Tuning a nanobody against head decoration protein D

How does a binder grip a surface that is partly greasy and partly charged? This site on bacteriophage lambda head decoration protein D, from Glycomyces, places nonpolar side chains on strands beside loops bearing charges and exposed backbone. Covering the nonpolar groups can favor binding, but any polar group stripped of water needs a new partner. All structures and outcomes here are computed rather than measured, so the predicted effects on binding may be mistaken.

Target, possibly one domain of the protein: MKLKLDVSDVTFMVSLAPVAKEYDGKHQTDKDGSLKWTTELIALGSSEDEGASVIKVVTTGEKPNLPKGQPVSVVDLEAVPWVSKQGTLGTAYRAAAINLAKAGK

Starting nanobody: QVQLQESGGGLVQAGGSLRLSCAVSGILISIAAMYWYRQAPGKQRELVAIINRRGSTYYADSAKGRFTISRDNTKNTVYLQMDNLKPEDTAVYYCNAFKNNVSYWGQGTQVTVSS

Predicted starting complex, target first:
Amino acid sequence: MKLKLDVSDVTFMVSLAPVAKEYDGKHQTDKDGSLKWTTELIALGSSEDEGASVIKVVTTGEKPNLPKGQPVSVVDLEAVPWVSKQGTLGTAYRAAAINLAKAGK
Amino acid sequence: QVQLQESGGGLVQAGGSLRLSCAVSGILISIAAMYWYRQAPGKQRELVAIINRRGSTYYADSAKGRFTISRDNTKNTVYLQMDNLKPEDTAVYYCNAFKNNVSYWGQGTQVTVSS
Repeated sequence: MKLKLDVSDVTFMVSLAPVAKEYDGKHQTDKDGSLKWTTELIALGSSEDEGASVIKVVTTGEKPNLPKGQPVSVVDLEAVPWVSKQGTLGTAYRAAAINLAKAGK
Repeated sequence: QVQLQESGGGLVQAGGSLRLSCAVSGILISIAAMYWYRQAPGKQRELVAIINRRGSTYYADSAKGRFTISRDNTKNTVYLQMDNLKPEDTAVYYCNAFKNNVSYWGQGTQVTVSS
């Protein structure tokens, strides 16, 4: 089950630049063979009591150029809840894109 | 046209305090995410603090407990209160406004902390 997230009030910044998403030493791909990348973001929520979270967001295709510390926008962020065999709960995050802010005039 | 103008930097002894201001025109800070960054000579620019449009704040580890970001929407101004300053806080401090995937930068203000 994929959950589309409304991030219109969420502030994102790059915490760690993109790295290859690996499993068992292999760079993972999507169903169509596109390479997967993980970018760590700070996500600052929409209210004072939500605080900040650190999330790992997966994108596919070309390696994004996202230097640490840069503000970004996140396109079509999805959360995928999962449960391990041991009953541990987790959330995977995926996005269509993570974009550097354009310089303002 | 959007303009951000930092002020309030200067020379201060270690343990001292400074209050930086960022006066913004051309965009309302109430609808933007506002950031303070700093850059020391020979180093990469680093995040100091964030205040988003709803008033939620975030601080880098180096700033927690010593620095406070705030804003005054009626003056369209963002502040950084810096207490217990250390020589390693010496840097140019930059204000940034982020809205609709666009960043607007100020020119920066120099903060120098002497031992």

Numbering runs sequentially along each chain, without an antibody numbering scheme. Mutated positions always belong to the binder. Each trial modifies the current lead, which is initially the starting nanobody, and is compared with it.

Trial 1. The mutation is Y to F at position 58, in CDR2, where tyrosine rests against target I42, L44 and A52. Predicted binding strength is about level with the current lead, which stays. Phenylalanine covers the same three residues, suggesting that the hydroxyl adds little on this nonpolar patch.

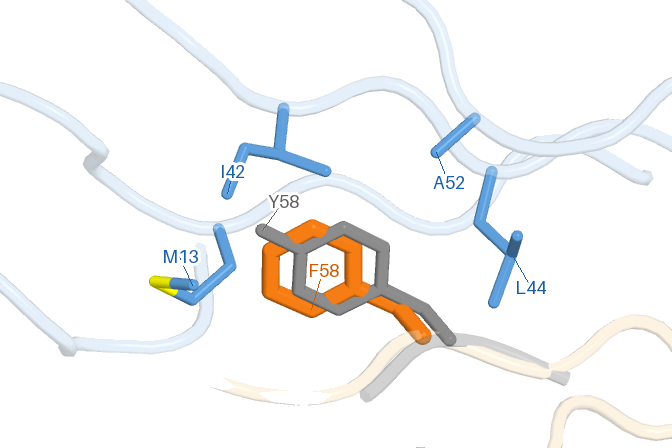
Y to F at position 58 beside target M13, I42, L44 and A52, with the old side chain gray, the new one orange and target residues blue. These views use one predicted model apiece and draw its polar contacts as dashes; the discussion ignores those that don't recur across predictions.

Trial 2. In CDR3, V becomes I at position 102. The valine only grazes target A101 through G104. Modelled recognition of the target is essentially unchanged, and valine stays. Isoleucine sits just as loosely, so its extra carbon probably buries little surface.

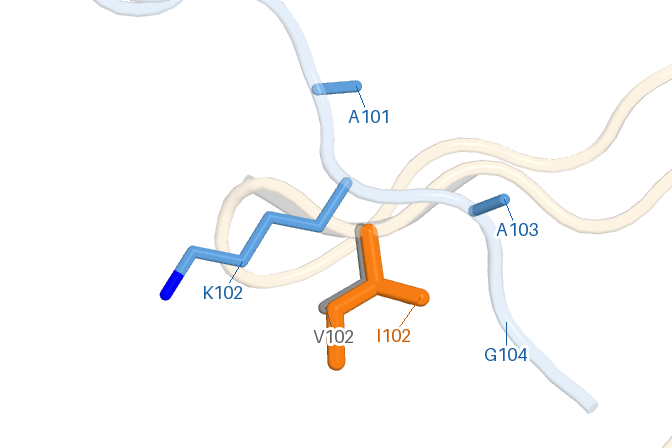
V to I at position 102, with target A101, K102, A103 and G104.

Trial 3. The mutation is R to H at position 54, in CDR2. The arginine forms a salt bridge with target D9 and leans on target S46. The predicted consequence for complex formation is a gain, and this variant becomes the current lead. Histidine lies against both residues without the salt bridge, while binder I50 reaches target M13 and binder N52 gains a hydrogen bond to the backbone of target L44. The compact ring may let the loop settle more closely, and binder R53 is already there to pair with the aspartate.

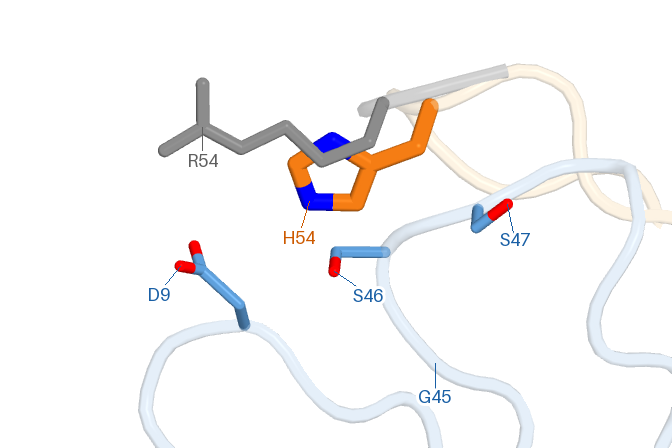
R to H at position 54, with target D9, G45, S46 and S47.

Trial 4. Three mutations come together: Y to A at position 58, F to W at 98 and S to A at 103. Y58 covers target I42 and A52; in CDR3, F98 meets target P71 and A101, and S103 makes backbone hydrogen bonds with target K102 and G104. The prediction places this variant far below the current lead, and it is dropped. Binder A58 touches only target L44, tryptophan adds target V72 and S73, and the backbone bonds survive. Uncovering the nonpolar patch is a plausible cost, though the tryptophan could also be responsible.

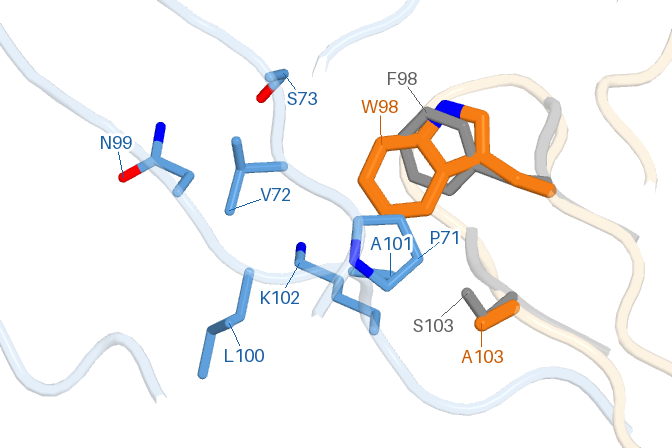
F to W at position 98 and S to A at 103, with target P71, V72, S73 and N99 through K102.

Trial 5. The mutation is R to K at position 53, the CDR2 residue that forms a salt bridge with target D9. Affinity is predicted to be about that of the current lead, so arginine stays. Lysine keeps the bridge, which suggests that either positive group can serve.

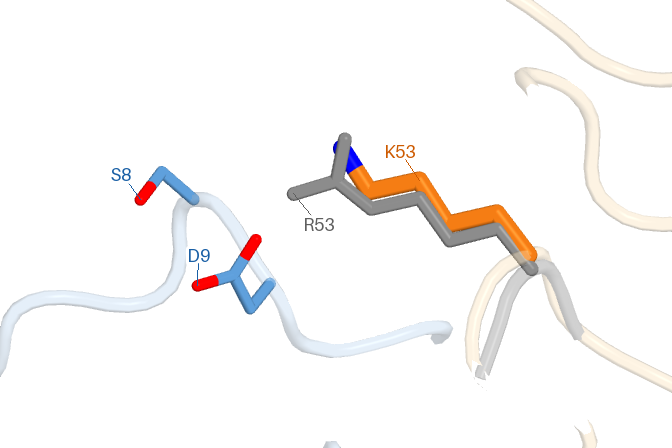
R to K at position 53, with target S8 and D9.

Trial 6. This trial combines I to F at position 50, H to N at 54, F to W at 98 and V to A at 102. I50 contacts target M13 and L44, H54 target D9 and S46, and F98 target P71 and A101, while V102 is peripheral. Computed recognition is poorer than in the current lead, which is kept. Phenylalanine adds target T11 and I42, and tryptophan adds target V72, S73 and L100. Asparagine trades target D9 for a hydrogen bond to the backbone of target G45, and alanine remains peripheral. The larger rings may crowd the interface, but neither is tested alone.

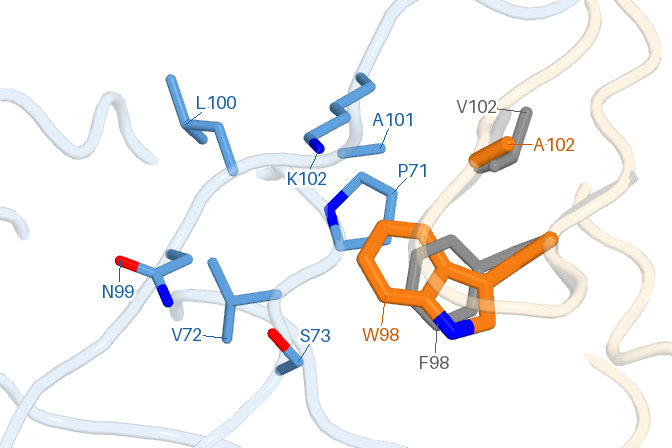
F to W at position 98 and V to A at 102, with target P71, V72, S73 and N99 through K102.

Trial 7. In CDR2, G becomes R at position 55, where glycine scarcely reaches target E48. The modelled effect on complex formation is a gain, and the variant takes over as the current lead. Arginine lies against the glutamate, while binder S56 loses its contact with target L44 and its hydrogen bonds to the backbone of target G45 and S47. Added contact and complementary charge probably outweigh those losses, although no salt bridge appears.

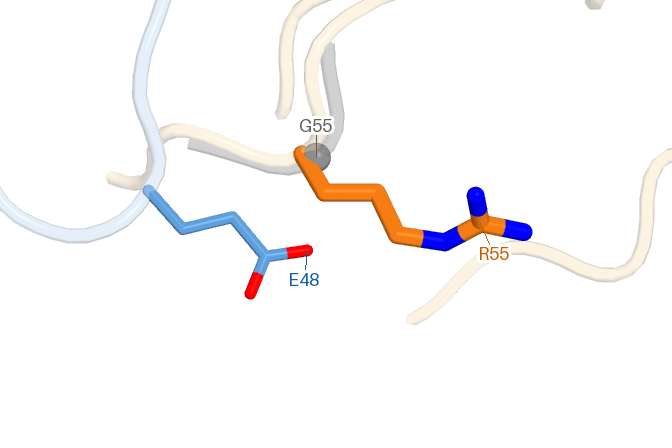
G to R at position 55, with target E48.

Trial 8. The mutations are H to R at position 54, S to W at 56, T to L at 57 and V to Y at 102. H54 hydrogen bonds to target D9 and touches target S46. S56 and T57 skim the region around target L44, and V102 skims target A101 through G104. The variant is predicted to fall well below the current lead and is discarded. Arginine bridges to target D9, tryptophan presses on target L44, G45 and E48, leucine stays loose, and tyrosine meets target K102 and G104. However, binder N52 loses its bond to target G45, and binder R55 leaves target E48. The added bulk may displace CDR2, and the change at 54 also reverses an earlier gain.

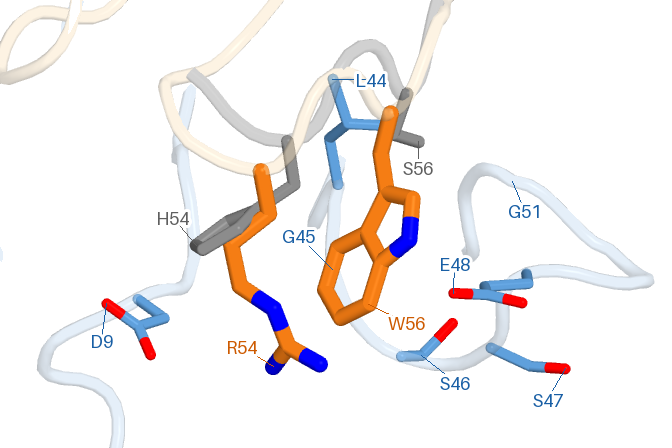
S to W at position 56 and H to R at 54, with target D9, L44 through E48 and G51.

Trial 9. The mutation is S to Y at position 103, whose backbone hydrogen bonds to target K102 and G104. Expected binding strength is lower than for the current lead, so serine stays. Tyrosine keeps those bonds and adds contact with target A101, K102 and A103. Binder N101 gains contact with target A101 but loses its hydrogen bond to target S73. These shifts do not clearly explain the decline.

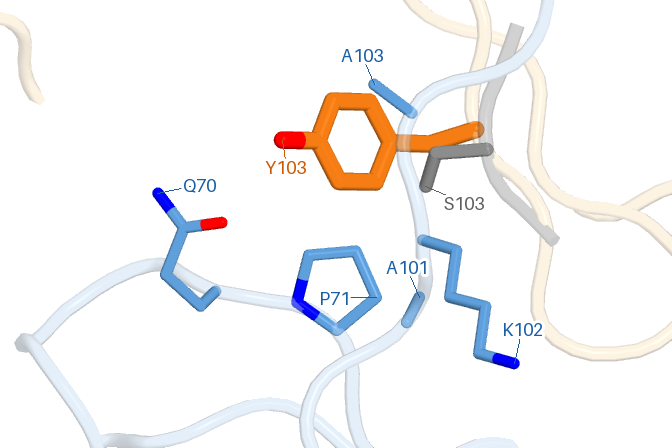
S to Y at position 103, with target Q70, P71, A101, K102 and A103.

Trial 10. This trial makes I to V at position 50, Y to W at 58 and N to D at 101. I50 touches target M13 and L44, Y58 covers target I42, L44 and A52, and N101 hydrogen bonds to target S73 and the backbone of target K102. Predicted recognition improves, and all three mutations enter the current lead. Each new residue keeps the same partners, and binder L47, in the framework, gains contact with target G69. Tryptophan may cover its patch more fully, or aspartate may suit the lysine-bearing target segment, but the contributions cannot be separated.

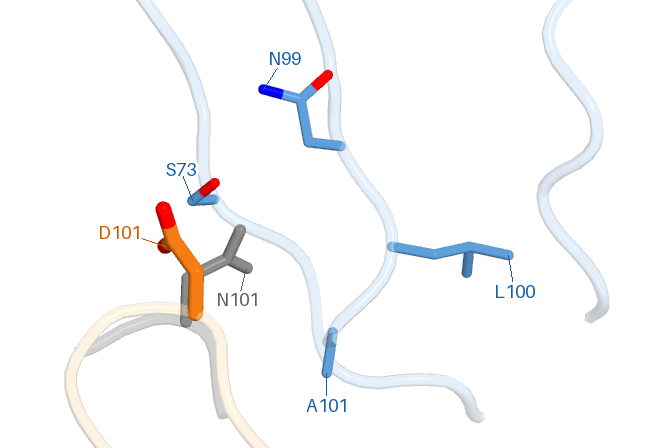
N to D at position 101, with target S73, N99, L100 and A101.

Trial 11. The mutation is S to A at position 56, which has only glancing contact with target L44, G45, S47 and E48. The calculation shows no real difference in complex formation, and the current lead stands. Alanine is equally detached, so the hydroxyl seems dispensable at this stage.

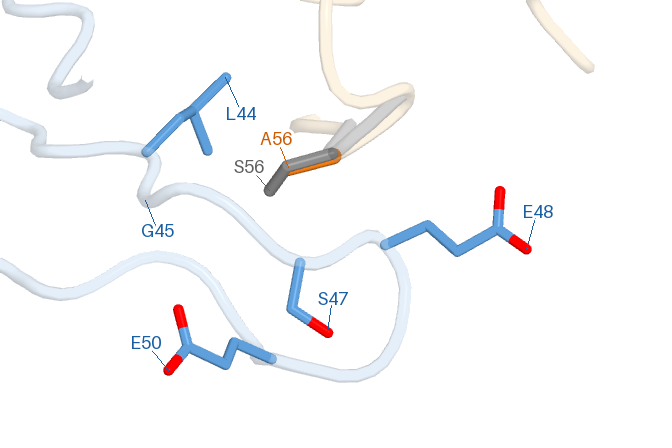
S to A at position 56, with target L44, G45, S47, E48 and E50.

Trial 12. Here the mutations are R to K at position 53, S to A at 56 and T to I at 57. R53 pairs with target D9, while the other two lie loosely near target L44. The prediction puts the variant about level with the current lead, and none is adopted. Lysine keeps the salt bridge, alanine settles onto target L44, and isoleucine remains marginal. Binder D101 loses its hydrogen bond to target S73, hinting that this bond is not essential.

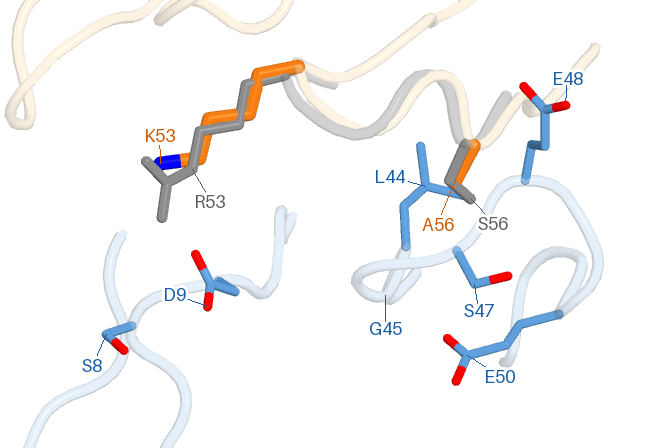
S to A at position 56 and R to K at 53, with target S8, D9, L44, G45, S47, E48 and E50.

Trial 13. The sole mutation is T to I at position 57, where threonine brushes target L44. Computed affinity roughly matches the current lead, so threonine stays. Isoleucine gets no firmer hold, probably because this position lies at the margin of the interface.

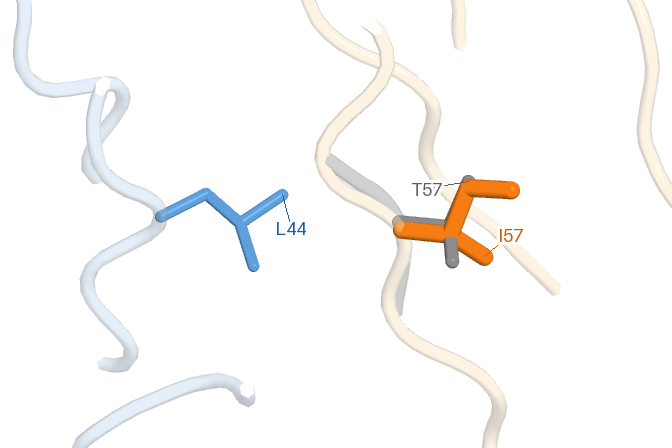
T to I at position 57, with target L44.

Trial 14. The mutations are Y to V at position 35, T to I at 57, F to L at 98 and S to Y at 103. Y35, in CDR1, contacts target M13 and P71, and T57 brushes target L44. F98 meets target P71 and A101, and S103 pairs with the target backbone. Modelled recognition is better, making this the current lead. Valine keeps only target M13, leucine keeps only target P71, and isoleucine stays peripheral. The new tyrosine retains the backbone bonds and covers target A101, K102 and A103. Binder N52 and S56 gain contact with target L44, while hydrogen bonds from binder H54 to target D9 and binder D101 to target S73 disappear. Since tyrosine at 103 was unfavorable alone, the smaller residues at 35 and 98 may make room for it, or may supply the gain themselves.

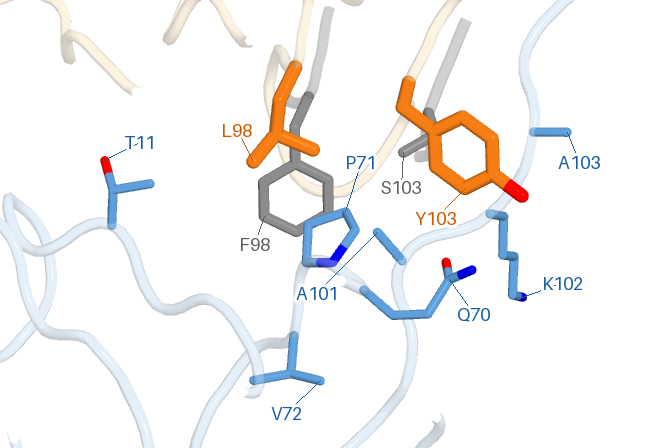
S to Y at position 103 and F to L at 98, with target T11, Q70, P71, V72 and A101 through A103.

Trial 15. This trial combines A to L at position 33, R to P at 55 and L to G at 98. A33, in CDR1, grazes target T11, R55 lies against target E48, and L98 rests on target P71. A large loss in complex formation is predicted, and the current lead is retained. The new leucine contacts target T11, but proline hardly reaches target E48 and glycine has no stable partner. Despite new hydrogen bonds from CDR2, binder V50 and N52 lose a contact and a backbone bond, respectively, with target L44. Weakening several contact points at once probably explains the drop.

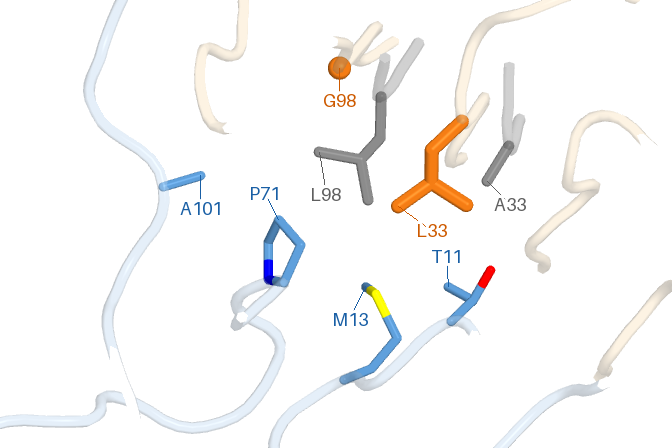
A to L at position 33 and L to G at 98, with target T11, M13, P71 and A101.

Trial 16. The mutation is I to P at position 57, which lightly touches target L44, G51 and A52. The calculation ranks the variant below the current lead, so isoleucine stays. Proline still skims target L44 and A52, while binder A33 gains contact with target T11 and binder S56 bonds to the backbone of target E50. The contacts offer no clear explanation. Proline lacks an amide hydrogen and restricts the backbone, so it may strain CDR2.

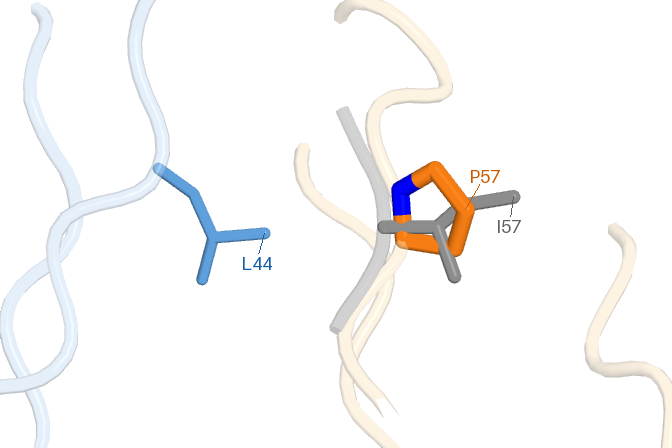
I to P at position 57, with target L44.

Trial 17. The mutation is Y to V at position 103. Tyrosine covers target A101, K102 and A103 and makes backbone bonds with target K102 and G104. Predicted binding strength is about level with the current lead, which is unchanged. Valine contacts target P71 instead and preserves both bonds. The ring therefore seems optional, and backbone pairing is the feature shared by every residue tried here.

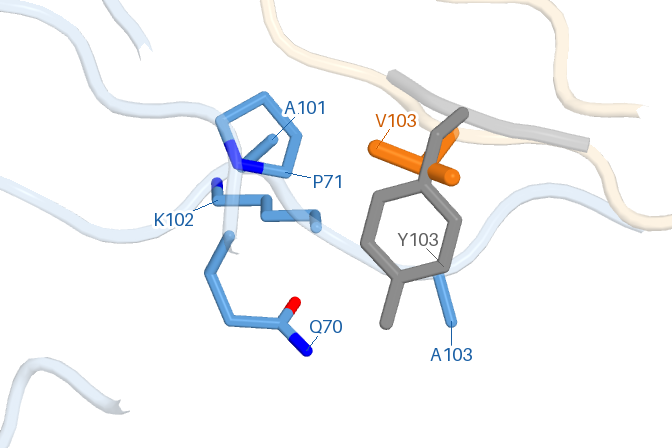
Y to V at position 103, with target Q70, P71, A101, K102 and A103.

Trial 18. The mutations are A to Q at position 33, N to W at 52, W to I at 58 and V to G at 102. N52 touches target L44 and hydrogen bonds to the backbone of target L44 and G45, while W58 covers target I42, L44 and A52. A33 and V102 make only faint contacts. Computed recognition is far poorer, and the variant is set aside. No reliable binding arrangement emerges, so its contacts cannot be read. Replacing a snug hydrogen-bonding residue with a bulky ring while shrinking the cover at 58 could disrupt CDR2, but this is conjecture.

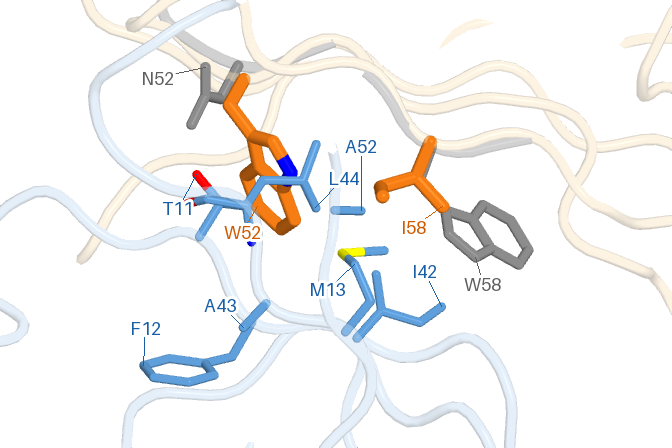
N to W at position 52 and W to I at 58, overlaid on the earlier design's pose, with target T11 through M13, I42 through L44 and A52.

Trial 19. The mutation is D to G at position 101, whose backbone hydrogen bonds to target K102. The predicted effect on complex formation is negligible, and aspartate stays. Glycine keeps that bond, although binder Y104 loses contact with target K105. The side chain at 101 apparently contributes little in this setting.

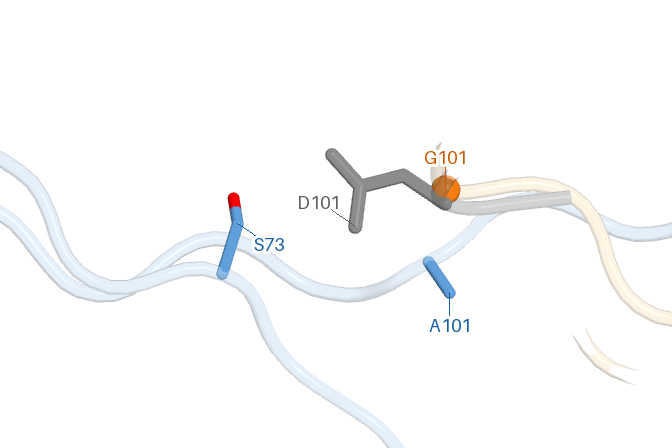
D to G at position 101, with target S73 and A101.

The best design overall is the one from trial 14, which also carries the mutations from trials 3, 7 and 10. It is predicted to bind far better than the starting nanobody, with a confidently modelled interface.

Final nanobody: QVQLQESGGGLVQAGGSLRLSCAVSGILISIAAMVWYRQAPGKQRELVAVINRHRSIWYADSAKGRFTISRDNTKNTVYLQMDNLKPEDTAVYYCNALKNDVYYWGQGTQVTVSS

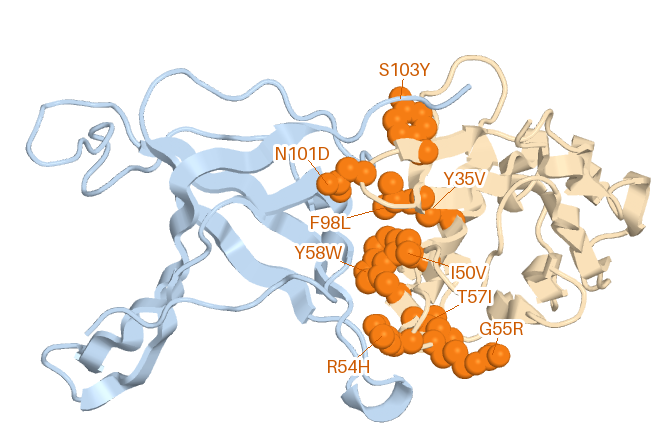
The final complex, with the target pale blue, the binder pale orange and side chains that differ from the start shown as orange spheres.

For this target, the predictions favor a nonpolar center with polar contacts around it. An aromatic residue at binder position 58 covers target I42, L44 and A52. Modest aliphatic side chains at binder 35, 47, 50 and 98 meet target M13, L44 and P71, although the substitutions among these were tested only in groups. Binder N52 bonds to the backbone of target L44 and G45, and binder Y37 to that of target G69.

Near the acidic target residues D9 and E48, the predictions favor a positive residue at binder 53, histidine at 54 and arginine at 55. The last two are the only mutations that give a predicted gain on their own. Binder 101 and 103 pair with the target backbone at K102 and G104 and accept varied side chains, though the merit of tyrosine at 103 appears to depend on its neighbors.

The predictions argue against proline at binder 57. More tentatively, because the evidence comes from combined mutations, they disfavor losing the ring at 58, proline at 55, glycine at 98, and large rings at 50, 52, 56 or 98. Extra contacts alone are a poor guide, since several variants touch more of the target yet are predicted to bind less well.